# Reading a minibinder's interface with a DinB family protein

The surface this binder covers is made largely of loops, rich in tryptophan, proline and acidic residues, alongside helices that contribute several histidines. It belongs to a bacterial DinB family protein. The binder is a 63-residue minibinder with two helices and a C-terminal tail.

Target sequence: MTLVELLKTQVEDTYQATDALVAMVTDDDLGWKPNQGGNWLSVGQLLRHMTVSCGIWCKGFVTDIWDDAGDVDYAQVPEGEALPQAGAYRSVDSVAEAREALAADKAVALQMLGQTTDEDLLLKAAVAPWNPNSRMLGLRLLDMVRHLESHKSQLYYYLKLMGKPVHTGHLWGMGNVVED

Starting binder: MTDLERSIKALFKWAASKIKRARKNSKSDEDADEKVEAILKFFGRILERILNMSDDDDFFPFQ

Folding the sequences together gives this model.
Amino acid sequence: MTLVELLKTQVEDTYQATDALVAMVTDDDLGWKPNQGGNWLSVGQLLRHMTVSCGIWCKGFVTDIWDDAGDVDYAQVPEGEALPQAGAYRSVDSVAEAREALAADKAVALQMLGQTTDEDLLLKAAVAPWNPNSRMLGLRLLDMVRHLESHKSQLYYYLKLMGKPVHTGHLWGMGNVVED
Amino acid sequence: MTDLERSIKALFKWAASKIKRARKNSKSDEDADEKVEAILKFFGRILERILNMSDDDDFFPFQ
């Protein structure tokens, strides 16, 4: 197994589990967010953000083409803040929109990994537009898979708080391994 | 080219992509100019951060 194949497997598993969780959301759920604490993305904002959490950034690191994710309305970011608050994030209009965009982002992630070699992943220094401290390309790509994974876990917890019938199998993409 | 110079170059490319999208999606020139101003303010804050970042810092600007 090559490092490229290893990262592709992580992409496949993470996106599959993510899509399975997204499929448990209904359009009526999109406005929901936790009612305790603050700075929560709604379900719809979270879904849109997930669709631009990995593949688009993999493209940036591999190609040096840094596309706009389009999920943040920068007019809603207060002066003096570098990190957008939840209120600045845009929502999807439907779950179907989110699933389609997630699949497109997955295809970008896999395409970008397919353009790398194990040598690239181990030896090429990569920087981000938000962080001048370089790391190996392989580590930067893994960081983006972990970013999507973090939001997959966030969605799992949202679904539990909403009372959806989720269990550990759904978190790991084994929801068809059923039990009550 | 230094890692800082590479990061700044990437930041400009990223900002350019945001500006192109803002102009494409805007209802008027006035609406586009407002969005572009907001993007440039955000870009300026990211630039300030990376110019002052230490070798040990790690930062990701999204949730």
């Amino acid at each position: 197994m090559t490092l490229v194949e290893l990262l592709k497997t992580q992409v496949e598993d993470t996106y599959q589990a993510t899509d399975a969780l997204v499929a448990m959301v209904t359009d009526d759920d999109l406005g929901w967010k936790p009612n305790q604490g603050g700075n929560w993305l709604s379900v719809g904002q979270l879904l849109r953000h997930m669709t631009v959490s990995c593949g688009i950034w993999c493209k940036g690191f591999v190609t040096d083409i840094w596309d706009d994710a389009g999920d943040v309305d920068y007019a809603q970011v207060p002066e003096g803040e570098a990190l957008p608050q939840a209120g600045a994030y845009r929502s999807v209009d439907s779950v179907a929109e989110a699933r389609e965009a997630l699949a497109a982002d997955k295809a970008v992630a896999l395409q970008m990994l397919g353009q790398t070699t194990d040598e690239d992943l181990l030896l090429k220094a990569a920087v981000a537009p938000w962080n001048p401290n370089s790391r190996m390309l392989g580590l930067r790509l893994l960081d983006m898979v972990r970013h999507l994974e973090s939001h997959k876990s966030q969605l799992y917890y949202y679904l539990k708080l909403m009372g959806k019938p989720v269990h550990t199998g759904h978190l790991w993409g084994m929801g068809n391994v059923v039990e009550d | 080219m230094t890692d800082l110079e590479r990061s700044i170059k990437a930041l400009f490319k990223w900002a350019a992509s945001k500006i192109k999208r803002a102009r494409k999606n805007s209802k008027s020139d006035e609406d586009a100019d407002e969005k572009v101003e907001a993007i440039l303010k955000f870009f300026g804050r990211i630039l300030e951060r990376i110019l002052n970042m230490s070798d040990d810092d790690d930062f990701f600007p999204f949730q």

All structures and effects on binding here come from computation, not from experiment. Each mutant is built on, and compared with, the working design, meaning the best so far.

## D56G

Problem: The binder's D56, in the tail, only grazes the target's N133. What happens when glycine removes its side chain?

Solution: Predicted binding is about the same, and the working design stays. G56 still grazes N133, although the neighbouring D55 loses its backbone hydrogen bond to that residue. The aspartate side chain seems to contribute little.

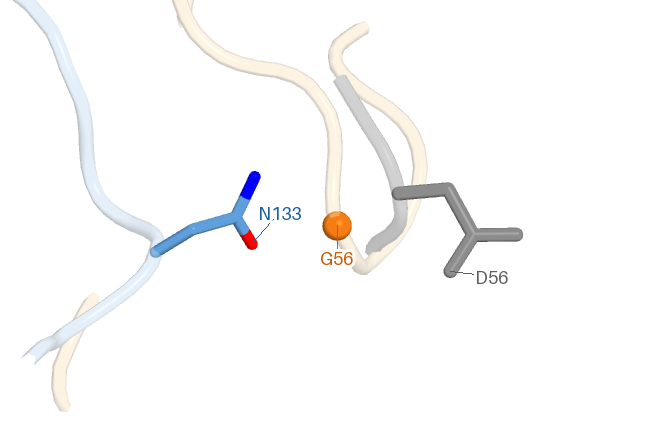
D56G beside the target's N133, with the old side chain in gray, the new one in orange and target residues in blue. Throughout, dashed lines are the polar contacts of just the one model drawn; the text counts only contacts that most of the models share.

## D55Q

Problem: The binder's D55 hydrogen-bonds through its backbone to the target's N133. Does a longer, neutral glutamine matter?

Solution: Predicted binding hardly moves, so the mutation is not kept. Q55 makes the same bond, which probably needs no particular side chain.

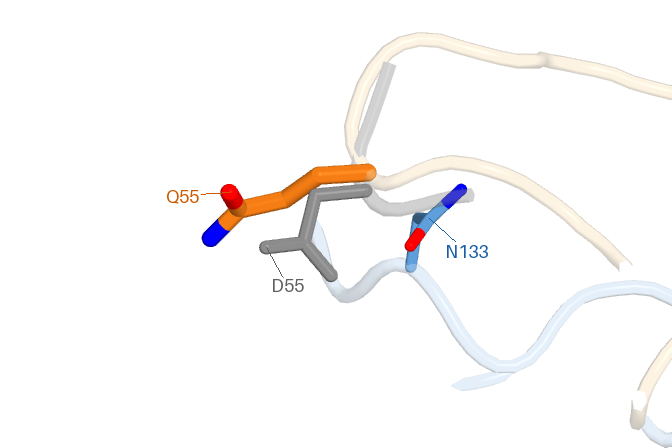
D55Q with the target's N133.

## D3L

Problem: In helix 1, the binder's D3 rests against the target's V127 and hydrogen-bonds to S134. How does leucine fare?

Solution: The mutant is predicted to bind worse and is dropped. L3 touches both residues, but its hydrocarbon side chain cannot form the hydrogen bond, a plausible cost.

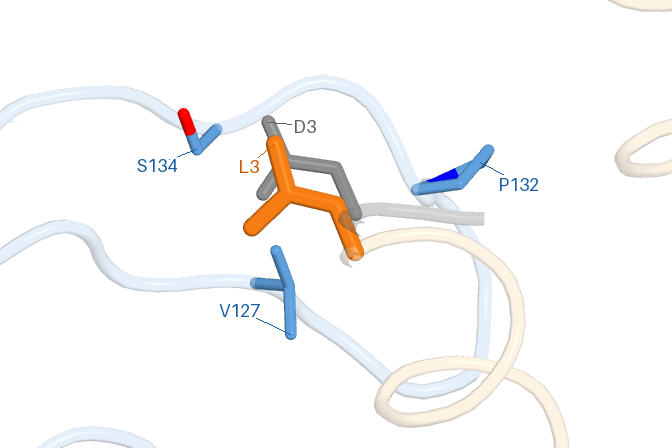
D3L with the target's V127, P132 and S134.

## N25E and R45A

Problem: The binder's N25 has no lasting contact with the target, while R45, in helix 2, lies against the target's G80 and E81. What follows from glutamate at 25 and alanine at 45?

Solution: Predicted binding is stronger, and this becomes the working design. E25 remains uninvolved in direct contacts, and A45 meets G80 and A82. Elsewhere, the binder's R21 gains a salt bridge to the target's D68, and the binder's F59 shifts from L83 to A82. A small side chain may let helix 2 settle against this loop, but neither mutation is tested alone, so neither can take the credit.

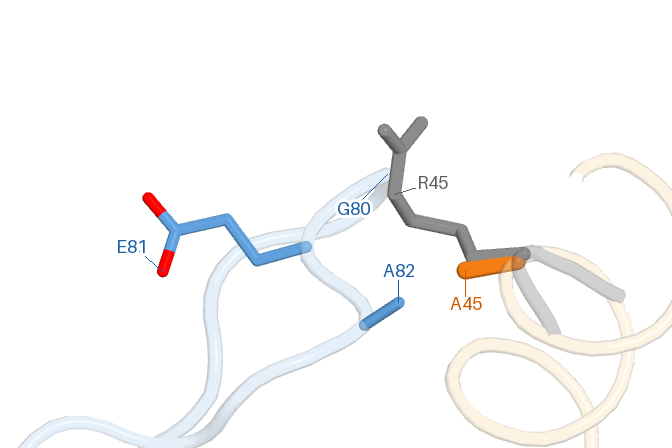
R45A with the target's G80, E81 and A82.

## D55P

Problem: Back at the binder's D55, with its backbone bond to the target's N133, what does a rigid proline do?

Solution: There is no appreciable change in predicted binding, and D55 stays. The bond survives. Proline has no amide hydrogen to donate, so the contact presumably uses the carbonyl, which would also explain why glutamine is tolerated.

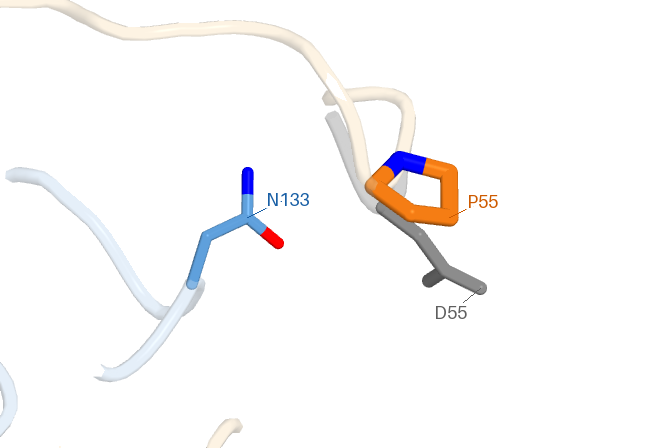
D55P with the target's N133.

## A10P and K18Y

Problem: In helix 1, the binder's A10 nestles against the target's W66 and P129. Its K18 forms a salt bridge with the target's D68 and a hydrogen bond with Y74. What do proline and tyrosine do in their places?

Solution: Predicted binding is far weaker, and the pair is discarded. P10 keeps its neighbours and Y18 hydrogen-bonds to D68, but the salt bridge and the bond to Y74 vanish. The binder's D3, L4 and S7 also lose contacts. Proline may distort the helix, and the missing charge may hurt too; their shares cannot be separated.

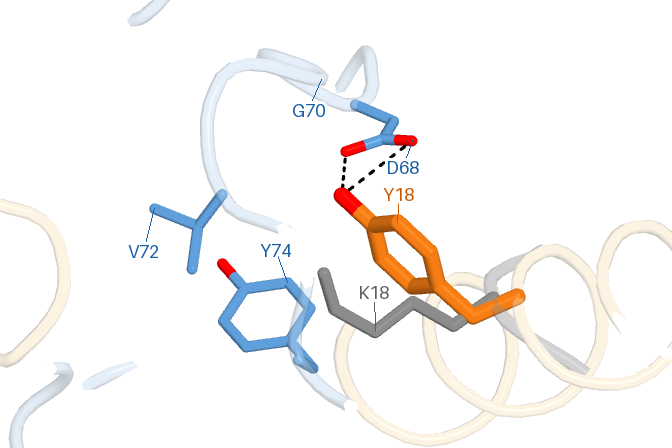
K18Y with the target's D68, G70, V72 and Y74, the old binder overlaid on the new pose.

## W14L

Problem: The binder's W14 sits among the target's W57, W66, P129 and W130 and hydrogen-bonds to the backbone of D67. What is the effect of leucine?

Solution: This mutant is predicted to bind worse, so tryptophan stays. L14 loses both W130 and the bond to D67. The site appears to want a broad ring with a hydrogen-bond donor, which leucine lacks.

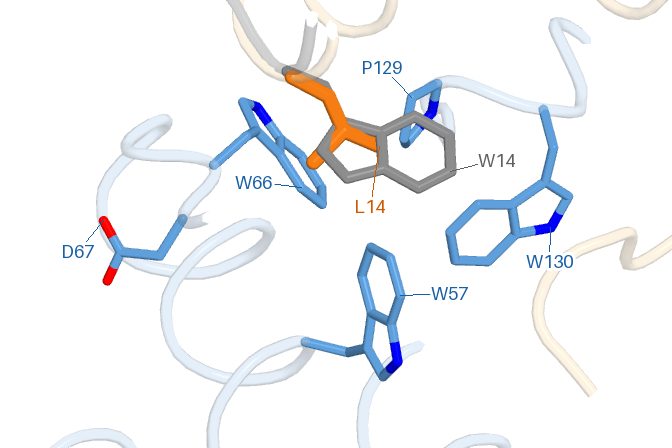
W14L with the target's W57, W66, D67, P129 and W130.

## D3W

Problem: The binder's D3 touches the target's V127 and bonds to S134. How does tryptophan compare?

Solution: Predicted binding weakens, and D3 is retained. W3 reaches the target's A125 as well as V127 and S134, but forms no hydrogen bond. As with leucine, added nonpolar surface seems a poor exchange for aspartate.

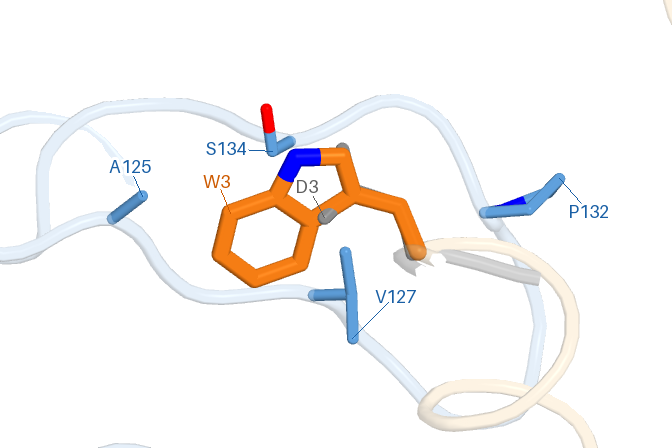
D3W with the target's A125, V127, P132 and S134.

## A45D and Q63N

Problem: The binder's A45 touches the target's G80 and A82. Its terminal Q63 lies against the target's L41 and Y89, with backbone hydrogen bonds to H49, Y89, H147 and H151. What comes of aspartate at 45 and asparagine at 63?

Solution: The pair is predicted to bind worse and is set aside. D45 bonds to the backbone of G80 but leaves A82. N63 bonds to the backbone of the target's P84, yet loses L41 and H147. Either a negative charge near an acidic loop or a shortened terminal side chain could be responsible.

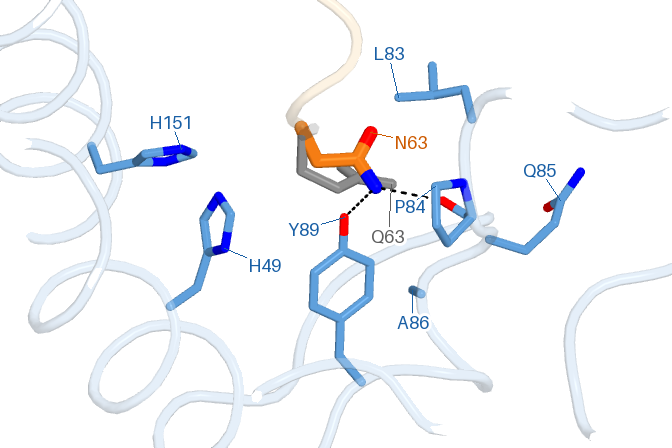
Q63N with the target's H49, L83, P84, Q85, A86, Y89 and H151.

## A10I and Q63Y

Problem: The binder's A10 meets the target's W66 and P129, and its Q63 bonds to the target's histidines and Y89. How do the larger isoleucine and tyrosine fare?

Solution: Weaker binding is predicted, and neither is kept. I10 has the same partners, while Y63 preserves the backbone bonds and spreads onto the target's H49, A86 and H151. However, the binder's K13 loses its salt bridge to the target's D64. Extra bulk may nudge helix 1, though the cause cannot be assigned to one mutation.

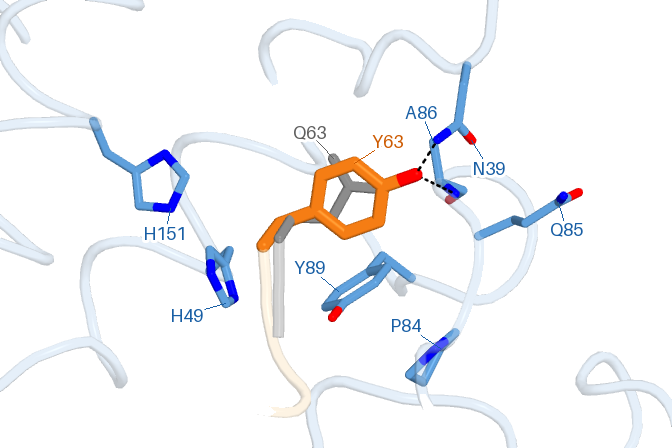
Q63Y with the target's N39, H49, P84, Q85, A86, Y89 and H151.

## S7Y and F42I

Problem: The binder's S7 fits against the target's V127 and P132 and bonds to the backbone of A128. In helix 2, its F42 contacts the target's Y74, A82 and P84. What happens with tyrosine at 7 and isoleucine at 42?

Solution: The mutant is predicted to bind far worse and is rejected. Its placement on the target is too uncertain for contacts to be read. Tyrosine might crowd serine's space, or isoleucine might underfill the ring's, but both are conjectures.

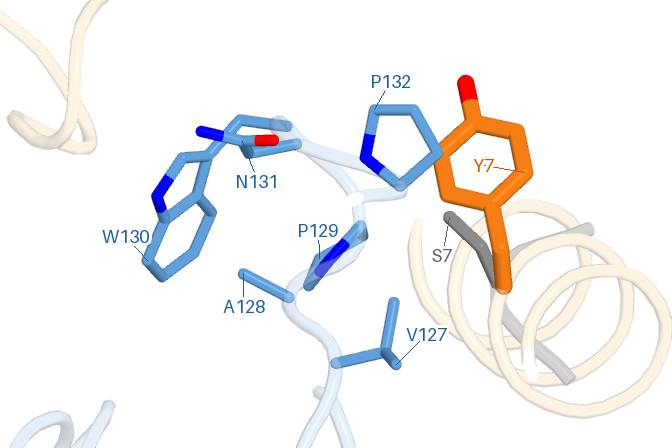
S7Y with the target's V127, A128, P129, W130, N131 and P132.

## F62W

Problem: In the tail, the binder's F62 touches the target's H49, W57 and W130. What does a larger aromatic do?

Solution: Predicted binding is weaker, so phenylalanine remains. Of those partners, W62 keeps only W57. The bigger ring probably cannot sit in the same space.

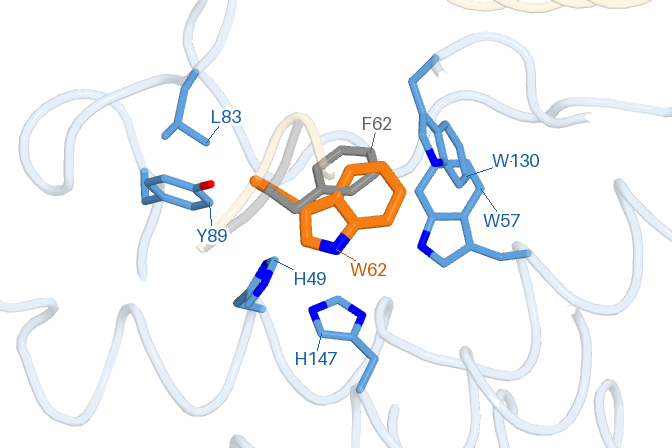
F62W with the target's H49, W57, L83, Y89, W130 and H147.

## R21S and R49Y

Problem: The binder's R21 forms a salt bridge with the target's D68, while its R49 just brushes the target's A82. What results from serine at 21 and tyrosine at 49?

Solution: These are predicted to bind worse together and are not carried forward. S21 touches D68 without a charge to pair with it, and Y49 finds no consistent partner. The lost salt bridge is a plausible cause, although it is not tested separately.

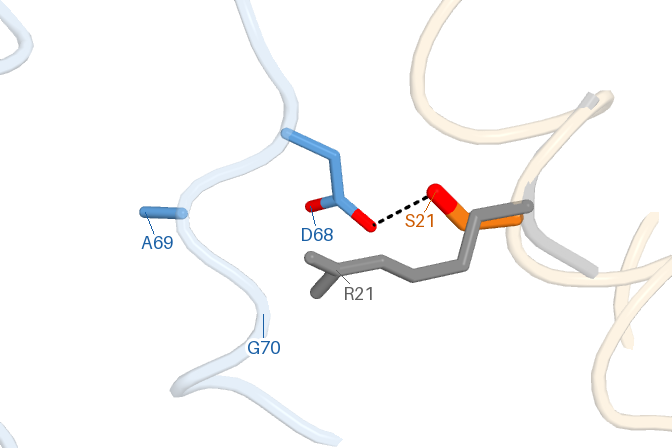
R21S with the target's D68, A69 and G70.

## D3E and A38Q

Problem: The binder's D3 bonds to the target's S134, and its A38, in helix 2, rests on the target's Y74. What if they lengthen to glutamate and glutamine?

Solution: Predicted binding comes out weaker, leaving the working design unchanged. E3 keeps the hydrogen bond, and Q38 touches both Y74 and A75. The contacts do not explain the decline, and preserving the S134 bond is evidently no guarantee.

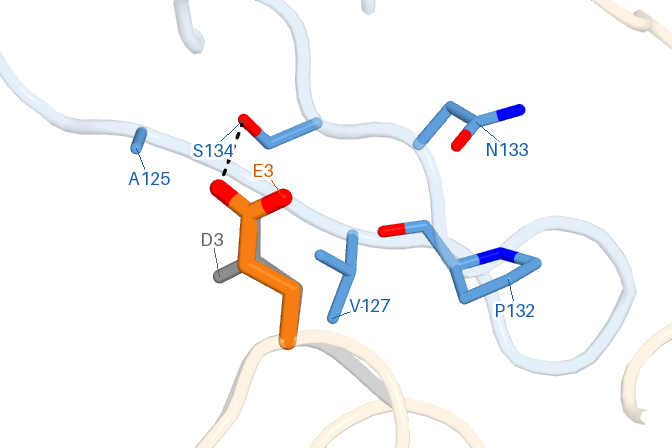
D3E with the target's A125, V127, P132, N133 and S134.

## D57L

Problem: The binder's D57 makes a backbone hydrogen bond to the target's N133. What does leucine change?

Solution: The mutant is predicted to bind worse, and D57 stays. L57 keeps that bond, but the binder's Q63 loses its bond to the target's H147. Aspartate may help shape the tail, so a backbone contact need not mean the side chain is dispensable.

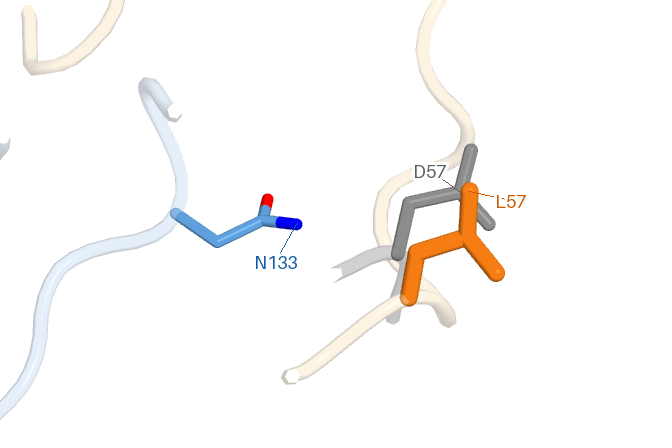
D57L with the target's N133.

## A38K

Problem: The binder's A38 lies against the target's Y74. How does lysine do there?

Solution: Binding is predicted to be weaker, and alanine is kept. K38 adds the target's A75, while the binder's W14 loses its bond to the target's D67. A long side chain may disturb a close fit, which would also agree with the mutant carrying glutamine here.

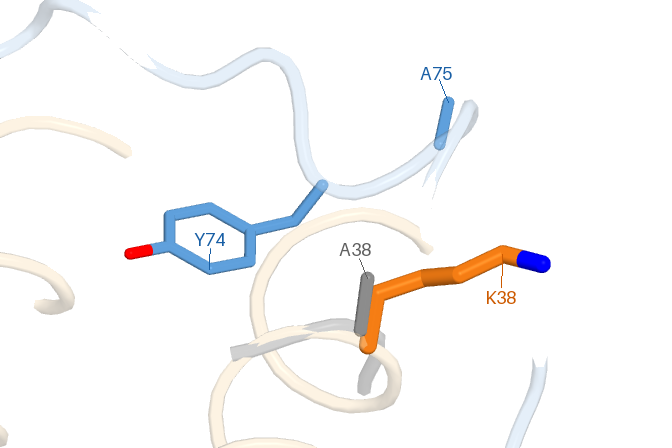
A38K with the target's Y74 and A75.

## F60Y

Problem: The binder's F60, in the tail, contacts the target's W130, M144 and H147. What difference does a hydroxyl make?

Solution: The mutant is predicted to bind better and becomes the working design. Y60 no longer touches H147, but holds on to W130 and M144 and hydrogen-bonds to the target's D143. The gain likely comes from reaching a polar partner while keeping the ring in a hydrophobic setting.

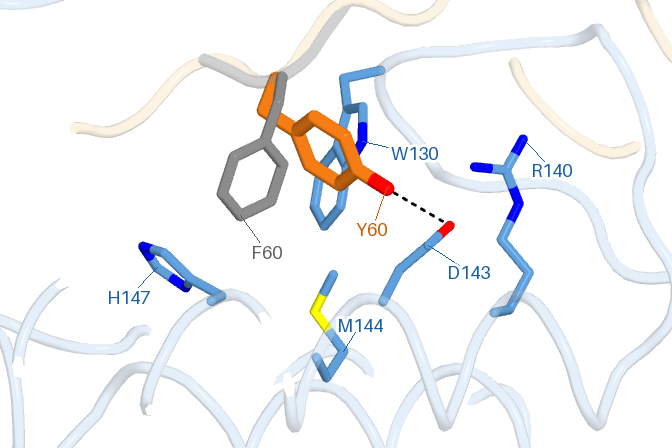
F60Y with the target's W130, R140, D143, M144 and H147.

## What this target wants from a binder

The best design overall carries N25E, R45A and F60Y. It is predicted to bind far better than the starting binder, with a confidently modelled interface.

Final binder: MTDLERSIKALFKWAASKIKRARKESKSDEDADEKVEAILKFFGAILERILNMSDDDDFYPFQ

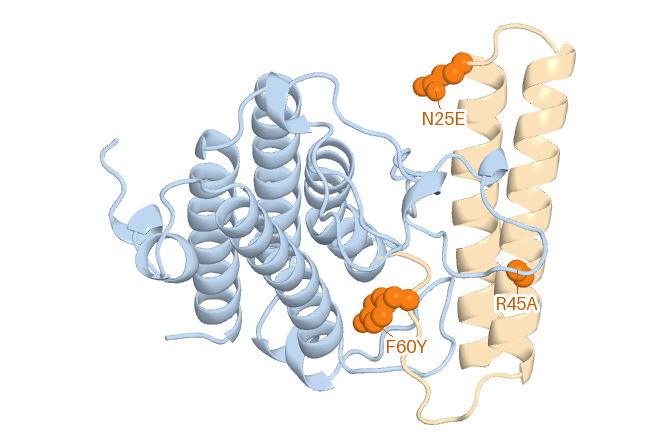
The final complex, with the target pale blue, the binder pale orange and side chains that differ from the start as orange spheres.

In helix 1, the predictions favor tryptophan at 14, among the target's tryptophans, and aspartate at 3, beside the target's S134. They also support small residues at 7 and 10 and positive charges at 18 and 21 facing the target's D68, though these positions change only in paired mutations.

In helix 2, they favor alanine at 38 against the target's Y74. Phenylalanine at 42 and alanine at 45, the latter arriving with E25, rest on paired evidence alone.

In the tail, they favor tyrosine at 60, reaching the target's D143, phenylalanine at 62 and aspartate at 57. Glutamine remains at 63, its backbone bonded to the target's histidines. Positions 55 and 56 tolerate the substitutions tried.

The predictions argue against hydrophobic replacements at 3 or 57, a smaller residue at 14, extra bulk at 38 or 62 and, less certainly, proline within helix 1. Touching more of the target does not by itself strengthen predicted binding; the side chain has to suit the space and its neighbours' chemistry.